The target is a helix-turn-helix protein from an unclassified Sphingobium.

Target sequence: MTRPISTDARHEHFAYCVQLFGGTTAFSRRLGIDERAIRRFINGERPIGDRLLEDTAKALRLLIAEATKAEEQIAAILQGSPTDPS

Starting minibinder sequence: PPVDFSGITDAEMVAIARAFTRRYLPPAEAELEAAGDDPRAAFAVVAGNLGLDYEPERPFPESSIRFLKYSLDDETWRRFERVARRELRRLRA

The predicted pose of the binder on its target:
């Protein structure tokens, strides 16, 4: 019997997103949902609905902004080291 | 627009649970009344009657509201959010 392809894709991508945040504990802190609930979603015990994906995308946009600022600060620090080659 | 649950009080949580149960889960009204003014117990009655396993979540109530948001089907979440919007508007006016 054929499994729904969109269900597999949603679960795989959701699990990948959780890893981008650094795992279930980090993701839990970002979304404000319990780690146990996250594990149930990852394990396929609950379907990955649009509302979870939408909020995951919102959290990803914030993470991207944070990472950008962190990289800009590193770049600024390195620009203050004119004798630090390679 | 999505309902803003920031700063929701225990009384507001209980009011939402009661309004939702009265409208959509009338057989559970007696069980909810037994929960009194305890928002964790009230949330547990609602979640259980919607077929969801419930354990106390931290931080409460935000984690528990997100549990419902991500666990309910679209129609049931829309009904919950509509009740919540009405109750919060009433209680904060």
């Amino acid at each position: 019997m054929t499994r729904p392809i969109s269900t597999d894709a949603r679960h795989e991508h959701f699990a990948y997103c959780v890893q981008l945040f650094g795992g279930t504990t980090a993701f839990s802190r970002r979304l404000g949902i319990d780690e146990r609930a996250i594990r149930r979603f990852i394990n396929g015990e609950r379907p990955i609905g649009d509302r979870l994906l939408e909020d995951t995308a919102k959290a990803l946009r914030l993470l991207i902004a944070e990472a950008t600022k962190a990289e800009e600060q590193i770049a600024a620090i390195l620009q203050g080291s004119p004798t630090d080659p390679s | 627009p999505p309902v803003d649950f920031s700063g929701i009080t225990d009384a507001e949580m209980v009011a939402i649970a009661r309004a939702f149960t009265r409208r959509y889960l009338p057989p559970a009204e007696a069980e909810l009344e037994a929960a009194g003014d305890d928002p964790r117990a009230a949330f547990a009655v609602v979640a259980g009657n919607l077929g969801l396993d419930y354990e106390p979540e931290r931080p409460f109530p935000e984690s528990s509201i997100r549990f419902l948001k991500y666990s309910l089907d679209d129609e049931t979440w829309r009904r919950f959010e509509r009740v919540a919007r009405r109750e919060l508007r009433r209680l904060r006016a």

All structures described here, and every gain or loss in binding, come from computation and have not been checked by experiment.

What happens when Glu57Ala removes a negative charge from a binder loop? The mutation is predicted to be neutral. Glu57 sits close to the like charge of target Asp34, and alanine replaces that pairing with a simple nonpolar contact. Any relief from repulsion is apparently too small to matter. The template, meaning the best design so far and the one from which each mutant is made, keeps Glu57.

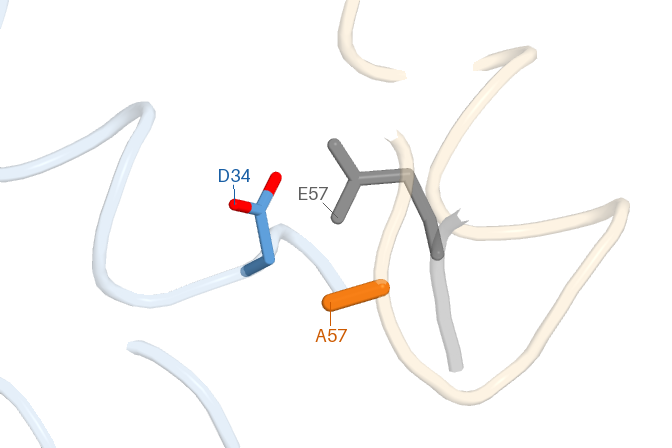
Glu57Ala beside target Asp34, with the old side chain in gray, the new one in orange and the target in blue. Dashes in these pictures mark polar contacts in a single prediction; the text counts only contacts that most of the models share.

How does Lys69Arg, an exchange of positive side chains in binder helix 4, fare? It is predicted to destabilize the complex. Like lysine, arginine lies against target Arg51, hydrogen-bonds to it through the backbone and forms a salt bridge with target Asp55. Nearby, however, binder Arg66 loses its own salt bridge to Asp55, perhaps because the larger guanidinium group crowds it out. Lys69 stays.

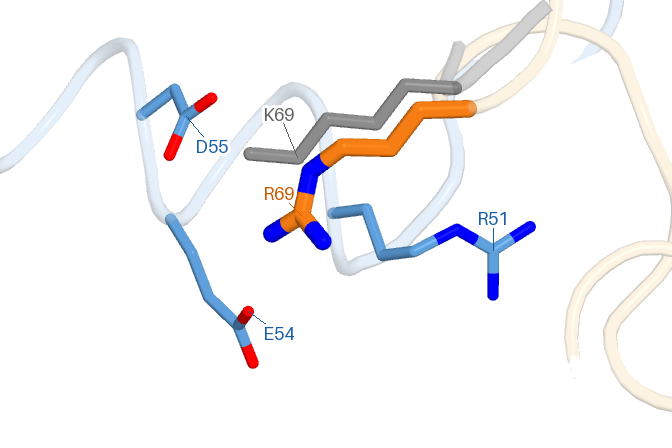
Lys69Arg with target Arg51, Glu54 and Asp55.

What does Arg40Ile do in helix 3 of the binder? It is expected to enhance affinity, and this mutant becomes the template. Neither side chain has a lasting contact with the target, but elsewhere binder Phe67 settles against target Ala37, while binder Glu55 gives up its salt bridge with target Arg36. The benefit is presumably indirect, arising from a shift in how the binder presents its surface.

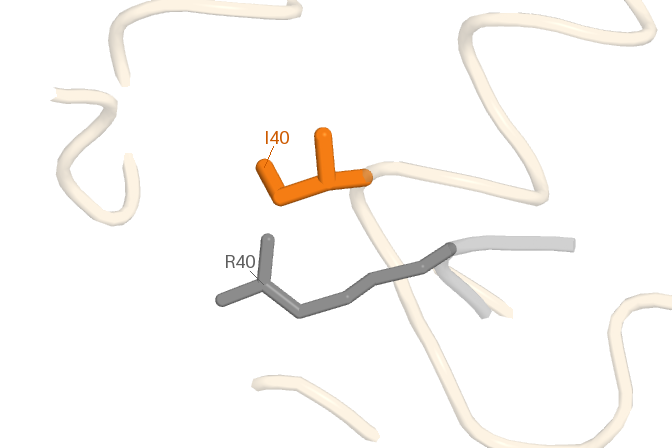
Binder mutation Arg40Ile, with no target residue near enough to draw.

What follows when Tyr70Asp puts a small acid in binder helix 4? The mutation is predicted to be strongly deleterious and is discarded. Tyr70 nestles among target Ile33, Phe41, Arg51, Leu52 and Asp55, and hydrogen-bonds to Asp55. With aspartate, the binder can no longer be placed reliably on the target. A short carboxylate probably cannot cover this largely hydrophobic patch, and it would bring negative charge close to Asp55.

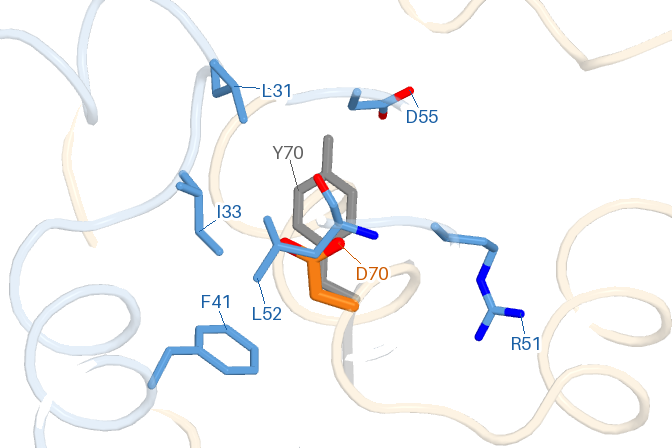
Tyr70Asp laid onto the template's pose, among target Leu31, Ile33, Phe41, Arg51, Leu52 and Asp55.

What if the binder takes Glu57Arg, Arg58Lys, Ser63Met and Tyr70Glu together? Affinity is expected to fall sharply, no trustworthy pose emerges, and the template stands. In the current template, Glu57 forms salt bridges with target Arg36 and Arg39, which an arginine would be likely to repel. Binder Arg58 pairs with target Glu35, and Ser63 rests against target Ile33. Once again an acid also replaces the Tyr70 ring, a plausible cause, though its share cannot be separated from the others.

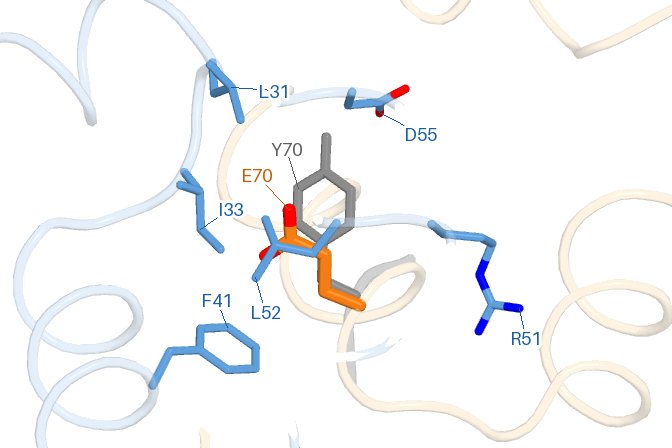
Tyr70Glu superimposed on the template's pose, with target Leu31, Ile33, Phe41, Arg51, Leu52 and Asp55.

Does Asp10Asn, in binder helix 1, make a difference? Predicted affinity is essentially unchanged, so the mutation is not kept. Neither the acid nor the amide maintains contact with the target, which fits the lack of effect.

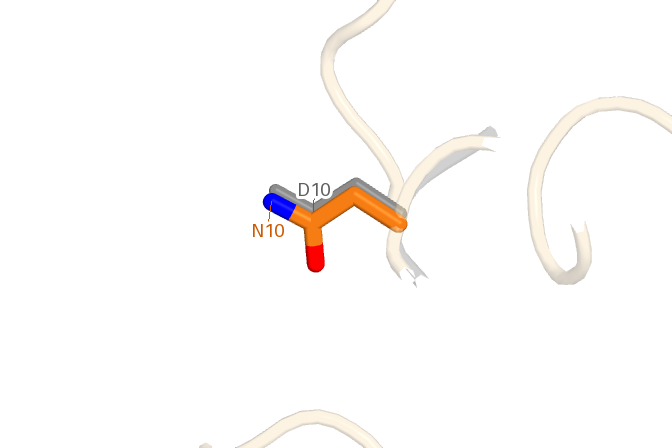
Asp10Asn, with no target residue within drawing range.

How does the binder respond to Asp53Glu, Phe60Tyr, Lys69Tyr and Leu72Met? The combination is expected to reduce affinity and is set aside. Glu53 preserves the salt bridge to target Arg40 and the backbone hydrogen bonds to target Arg40 and Arg46, and Met72 preserves the backbone bond to target Arg51. The visible losses lie at the other positions. Tyr60 only grazes target Gly32, where phenylalanine sits snugly, and Tyr69 leans on Arg51 but cannot form the salt bridge with target Asp55. Either loss could contribute.

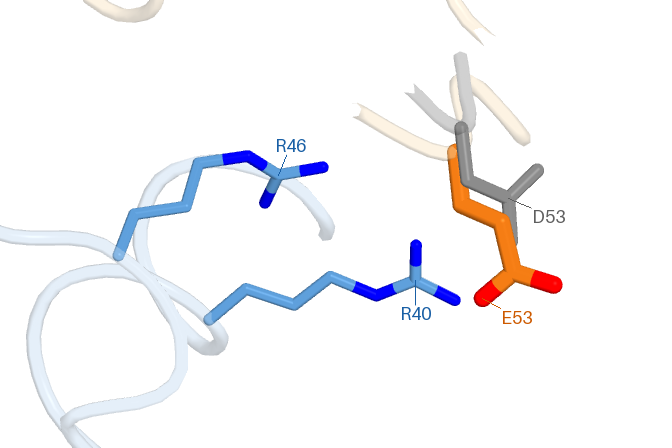
Asp53Glu with target Arg40 and Arg46.

What comes of shortening a hydrophobic side chain in binder helix 2 with Leu32Val? The change is predicted to be neutral. Neither residue engages the target in a sustained way, and the binder's fold seems to tolerate the smaller one. The template retains leucine.

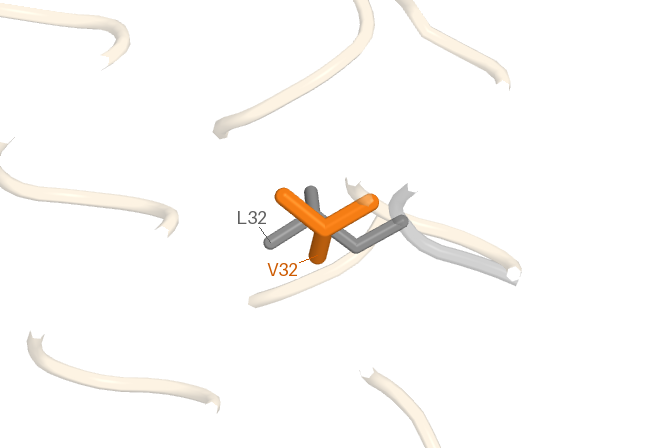
Binder mutation Leu32Val, with no target residue close enough to show.

Where do Val3Pro, Val46Leu, Ser63Asn and Lys69Arg lead as a group? They are predicted to destabilize the complex severely, and none is carried forward. Binder Val3, in a loop, and Val46, in helix 3, make no regular contact with the target, whereas Ser63 meets target Ile33 and Lys69 pairs with target Asp55. Lys69Arg is already unfavorable alone in the starting design, but this mutant has no dependable pose, so contacts cannot explain the larger drop.

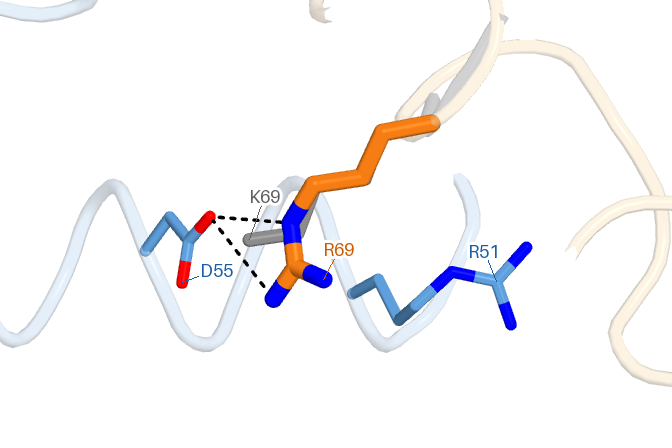
Lys69Arg beside target Arg51 and Asp55.

What is the effect of combining Asp10Asn, Glu29Ala, Phe60Met and Ser71Asn? This mutant is predicted to stabilize the complex greatly, and all four mutations enter the template. In binder helix 4, Ser71 only brushes target Phe41 and Arg46, while the longer Asn71 hydrogen-bonds to Arg46 through both side chain and backbone. Binder Ser63 also gains a hydrogen bond to the backbone of target Gly32.

There are losses too. Met60 lacks the phenylalanine's contact with Gly32, and target Arg46 parts from the backbone of binder Asp53 and from Phe67. Binder positions 10 and 29 have no steady partner on the target before or after. The new hydrogen bonds are an appealing explanation, but only Asp10Asn has been tried alone, with no clear effect, so no single mutation can take the credit.

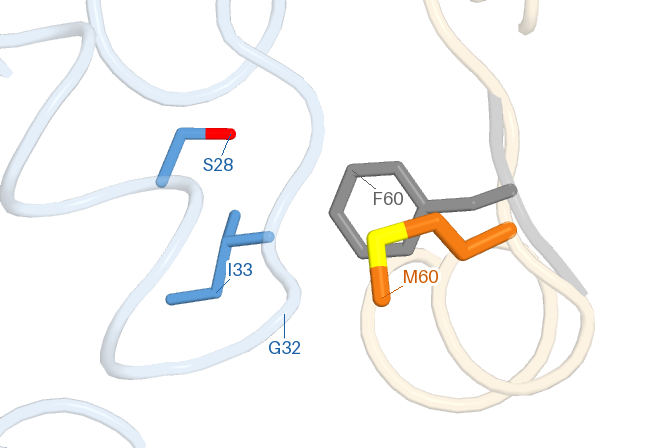
Phe60Met with target Ser28, Gly32 and Ile33.

What happens when Arg66Leu trades charge for hydrophobicity in binder helix 4? The mutation is predicted to be beneficial and joins the template. Arg66 lies along target Leu31 and Gly32 and hydrogen-bonds to the Leu31 backbone, but by now it has no salt bridge with target Asp55 to lose. Leucine keeps only the Gly32 contact, and binder Glu62 moves against Gly32 as well. Glycine leaves the target's backbone exposed, so leucine's shape may let the helix sit closer.

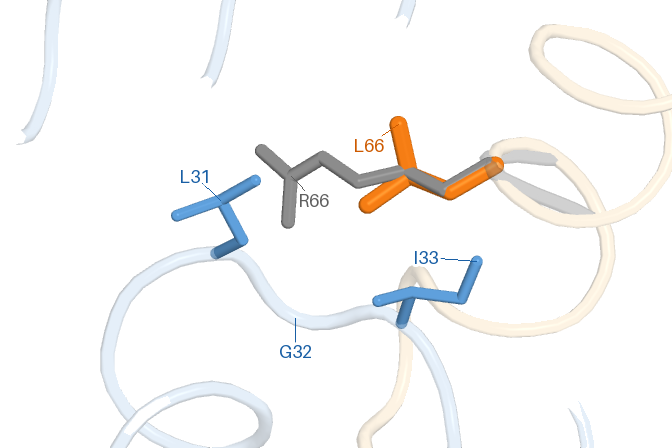
Arg66Leu next to target Leu31, Gly32 and Ile33.

How does Asp73Val, in the loop between binder helices 4 and 5, turn out? A large reduction in affinity is expected, and Asp73 stays. The aspartate makes only glancing contact with target Arg51, yet the mutant has no reliable binding pose, so direct contacts do not explain the result. Valine may distort the turn that holds binder Leu72 and Asp74 against Arg51.

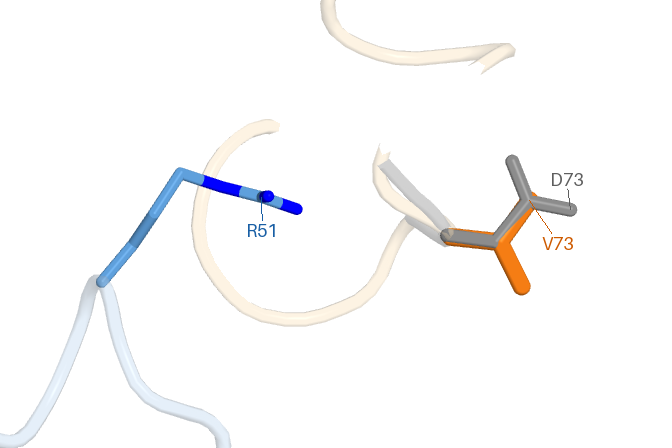
Asp73Val laid onto the template's pose, near target Arg51.

What do Glu55Met, Arg58His, Met60Asn and Ser63Gly do to binder helix 4 and the loop before it? Together they are predicted to be highly deleterious, and the template is unchanged. Met55 retains the backbone hydrogen bond to target Arg36, but His58 loses the salt bridge with target Glu35. Met60, which in this template lies against target Arg29 and Gly32, gives way to an asparagine that hydrogen-bonds to the Gly32 backbone, while Gly63 forfeits the serine's bond there. Binder Glu57 also loses its backbone pairing with Glu35, and Glu62 leaves Gly32. The whole segment appears to loosen.

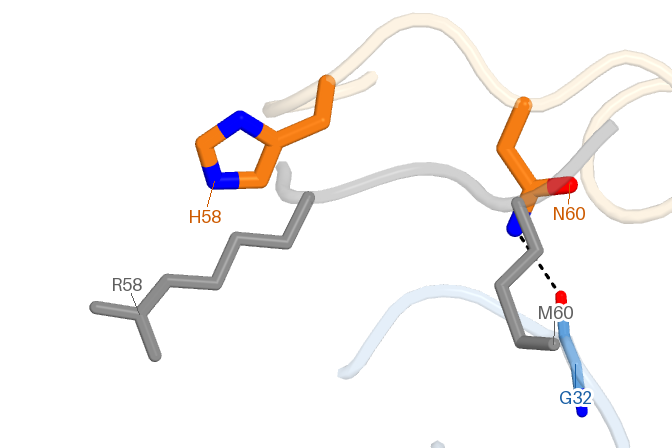
Arg58His and Met60Asn near target Gly32, with the old binder laid onto the new pose.

How does a mutant carrying Pro59His, Leu66Asn, Lys69Asn and Leu72Phe compare? It is predicted to destabilize the complex heavily and is dropped. In the template, binder Pro59 sits at the fringe of target Asp34, Leu66 covers target Gly32, Lys69 pairs with target Asp55, and the backbones of Lys69 and Leu72 hydrogen-bond to target Arg51. The asparagines would plausibly cost helix 4 a nonpolar contact and a salt bridge, but with four mutations and no credible pose, the cause remains open.

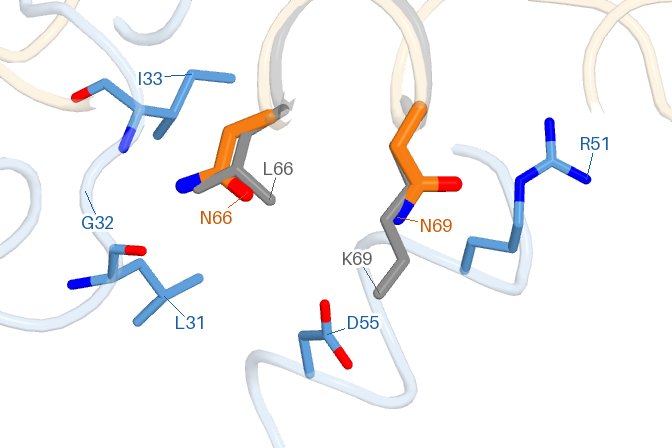
Leu66Asn and Lys69Asn laid onto the template's pose, with target Leu31, Gly32, Ile33, Arg51 and Asp55.

What does the removal of a binder hydroxyl by Ser63Ala bring? It is expected to reduce affinity, so serine is retained. Alanine cannot make the hydrogen bond to the backbone of target Gly32 and only skims Gly32 and Asp34. In the adjoining loop, binder Pro56 leaves target Asp34, Glu57 loses its backbone bond with target Glu35, and Met60 leaves target Arg29. This suggests that the hydroxyl helps hold the loop in register.

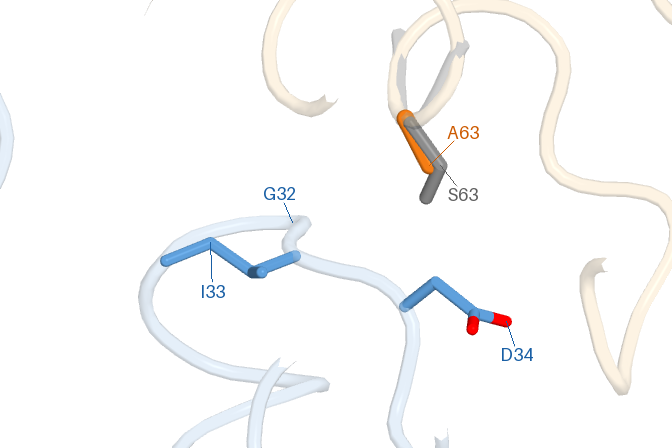
Ser63Ala with target Gly32, Ile33 and Asp34.

What results when Glu62Gln turns an acid into an amide in binder helix 4? The mutation is predicted to be neutral, and the template keeps glutamate. Both side chains rest on target Gly32, which suggests that this contact does not depend on charge. Binder Ser63 picks up a contact with target Ile33, without evident benefit.

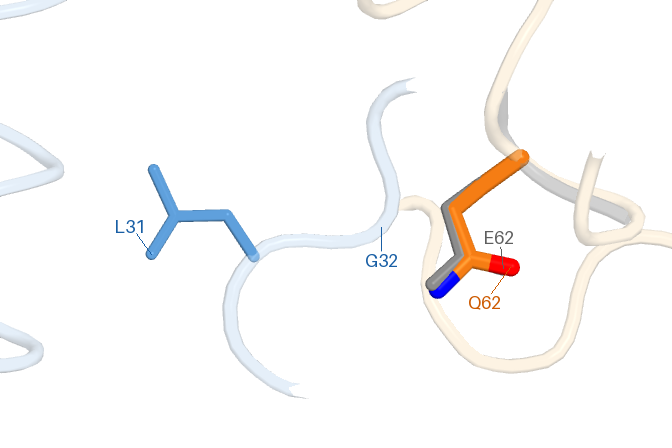
Glu62Gln beside target Leu31 and Gly32.

What about Leu66Ile, which moves the branch point of a side chain in the same helix? It is predicted to be deleterious, and leucine remains. Isoleucine touches target Ile33 as well as Gly32, but binder Glu62 loses its contact with Gly32. A side chain that branches next to the backbone suits a helix less well and may alter how this one lies on the target, so hydrophobicity alone seems not to be enough.

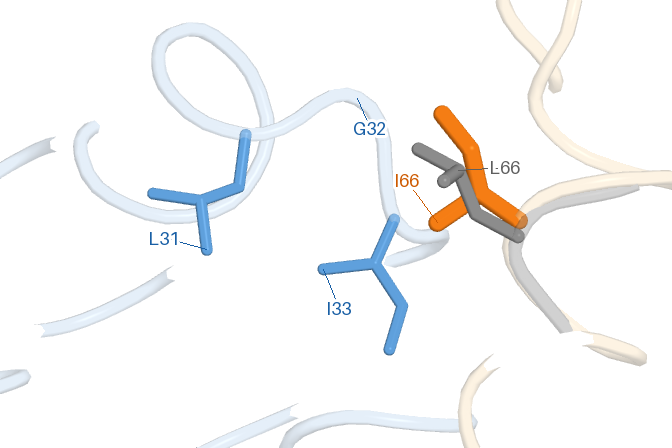
Leu66Ile with target Leu31, Gly32 and Ile33.

Does Arg58Asn, in the binder loop before helix 4, change anything? Affinity is expected to stay about the same, and the mutation is not adopted. Asparagine still lies against target Glu35 and replaces the arginine's salt bridge with a hydrogen bond. An uncharged polar partner apparently serves this acid about as well as a positive one.

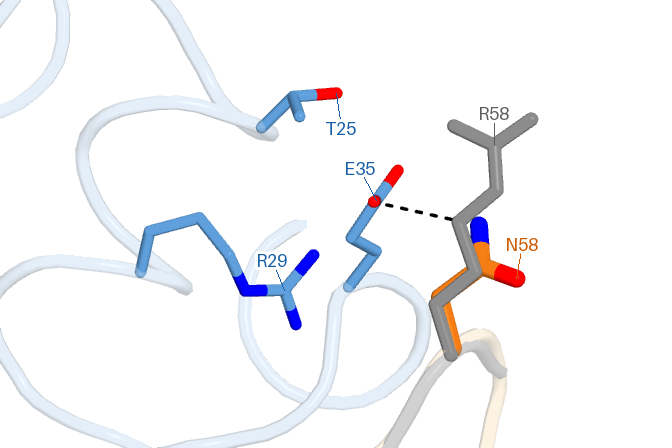
Arg58Asn with target Thr25, Arg29 and Glu35.

What happens when Lys69Asp reverses a charge in binder helix 4? The mutation is predicted to destabilize the complex greatly, so lysine is kept. Lys69 lies along target Arg51, hydrogen-bonds to it through the backbone and forms a salt bridge with target Asp55. The mutant's pose is too uncertain to read, but aspartate would likely turn that attraction to Asp55 into repulsion.

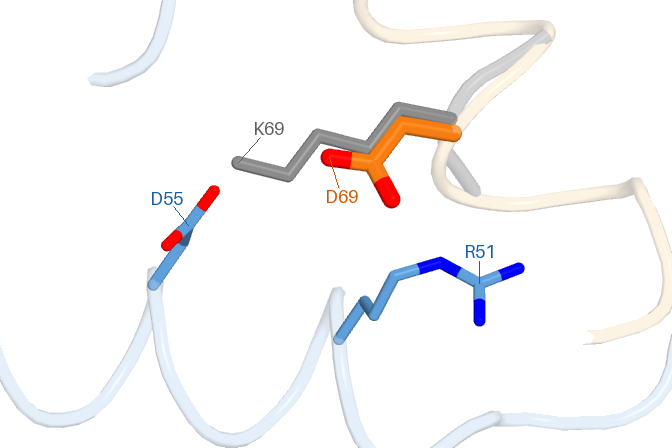
Lys69Asp superimposed on the template's pose, near target Arg51 and Asp55.

The best design overall carries Asp10Asn, Glu29Ala, Arg40Ile, Phe60Met, Arg66Leu and Ser71Asn. It is predicted to bind far better than the starting design, and its interface is modelled with confidence.

Final minibinder sequence: PPVDFSGITNAEMVAIARAFTRRYLPPAAAELEAAGDDPIAAFAVVAGNLGLDYEPERPMPESSILFLKYNLDDETWRRFERVARRELRRLRA

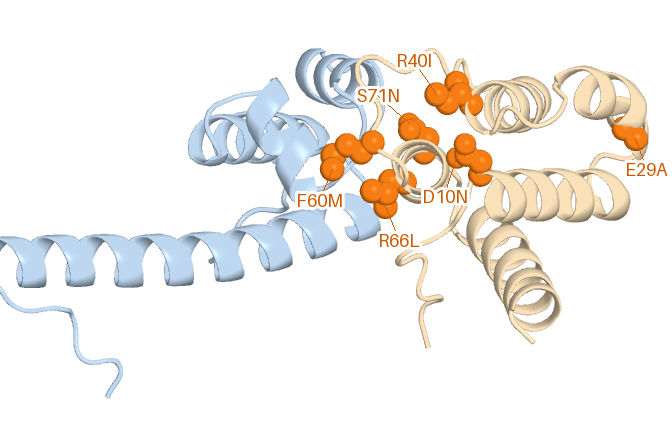
The final complex, with the target in pale blue, the binder in pale orange and the side chains that differ from the start as orange spheres.

The predictions favor a binder built around helix 4. Tyrosine at 70 covers the patch formed by target Ile33, Phe41 and Leu52 while hydrogen-bonding to target Asp55, and lysine at 69 pairs with the same acid. Against target Gly32, they favor a serine hydroxyl at 63 and leucine at 66. Asparagine at 71 supplies a hydrogen bond to target Arg46, though its benefit is seen only in combination. Just beyond, binder Leu72, Asp74 and Trp77 surround target Arg51. In the loop before the helix, the binder's acids at 53 and 57 meet target Arg36, Arg39 and Arg40, and either arginine or asparagine at 58 can partner target Glu35.

The same predictions argue against acids at binder positions 69 and 70, and against valine in the turn at 73. Even mild exchanges, namely arginine at 69, isoleucine at 66 and alanine at 63, are expected to reduce affinity, so along helix 4 this target appears to want a particular side-chain shape as well as matching chemistry.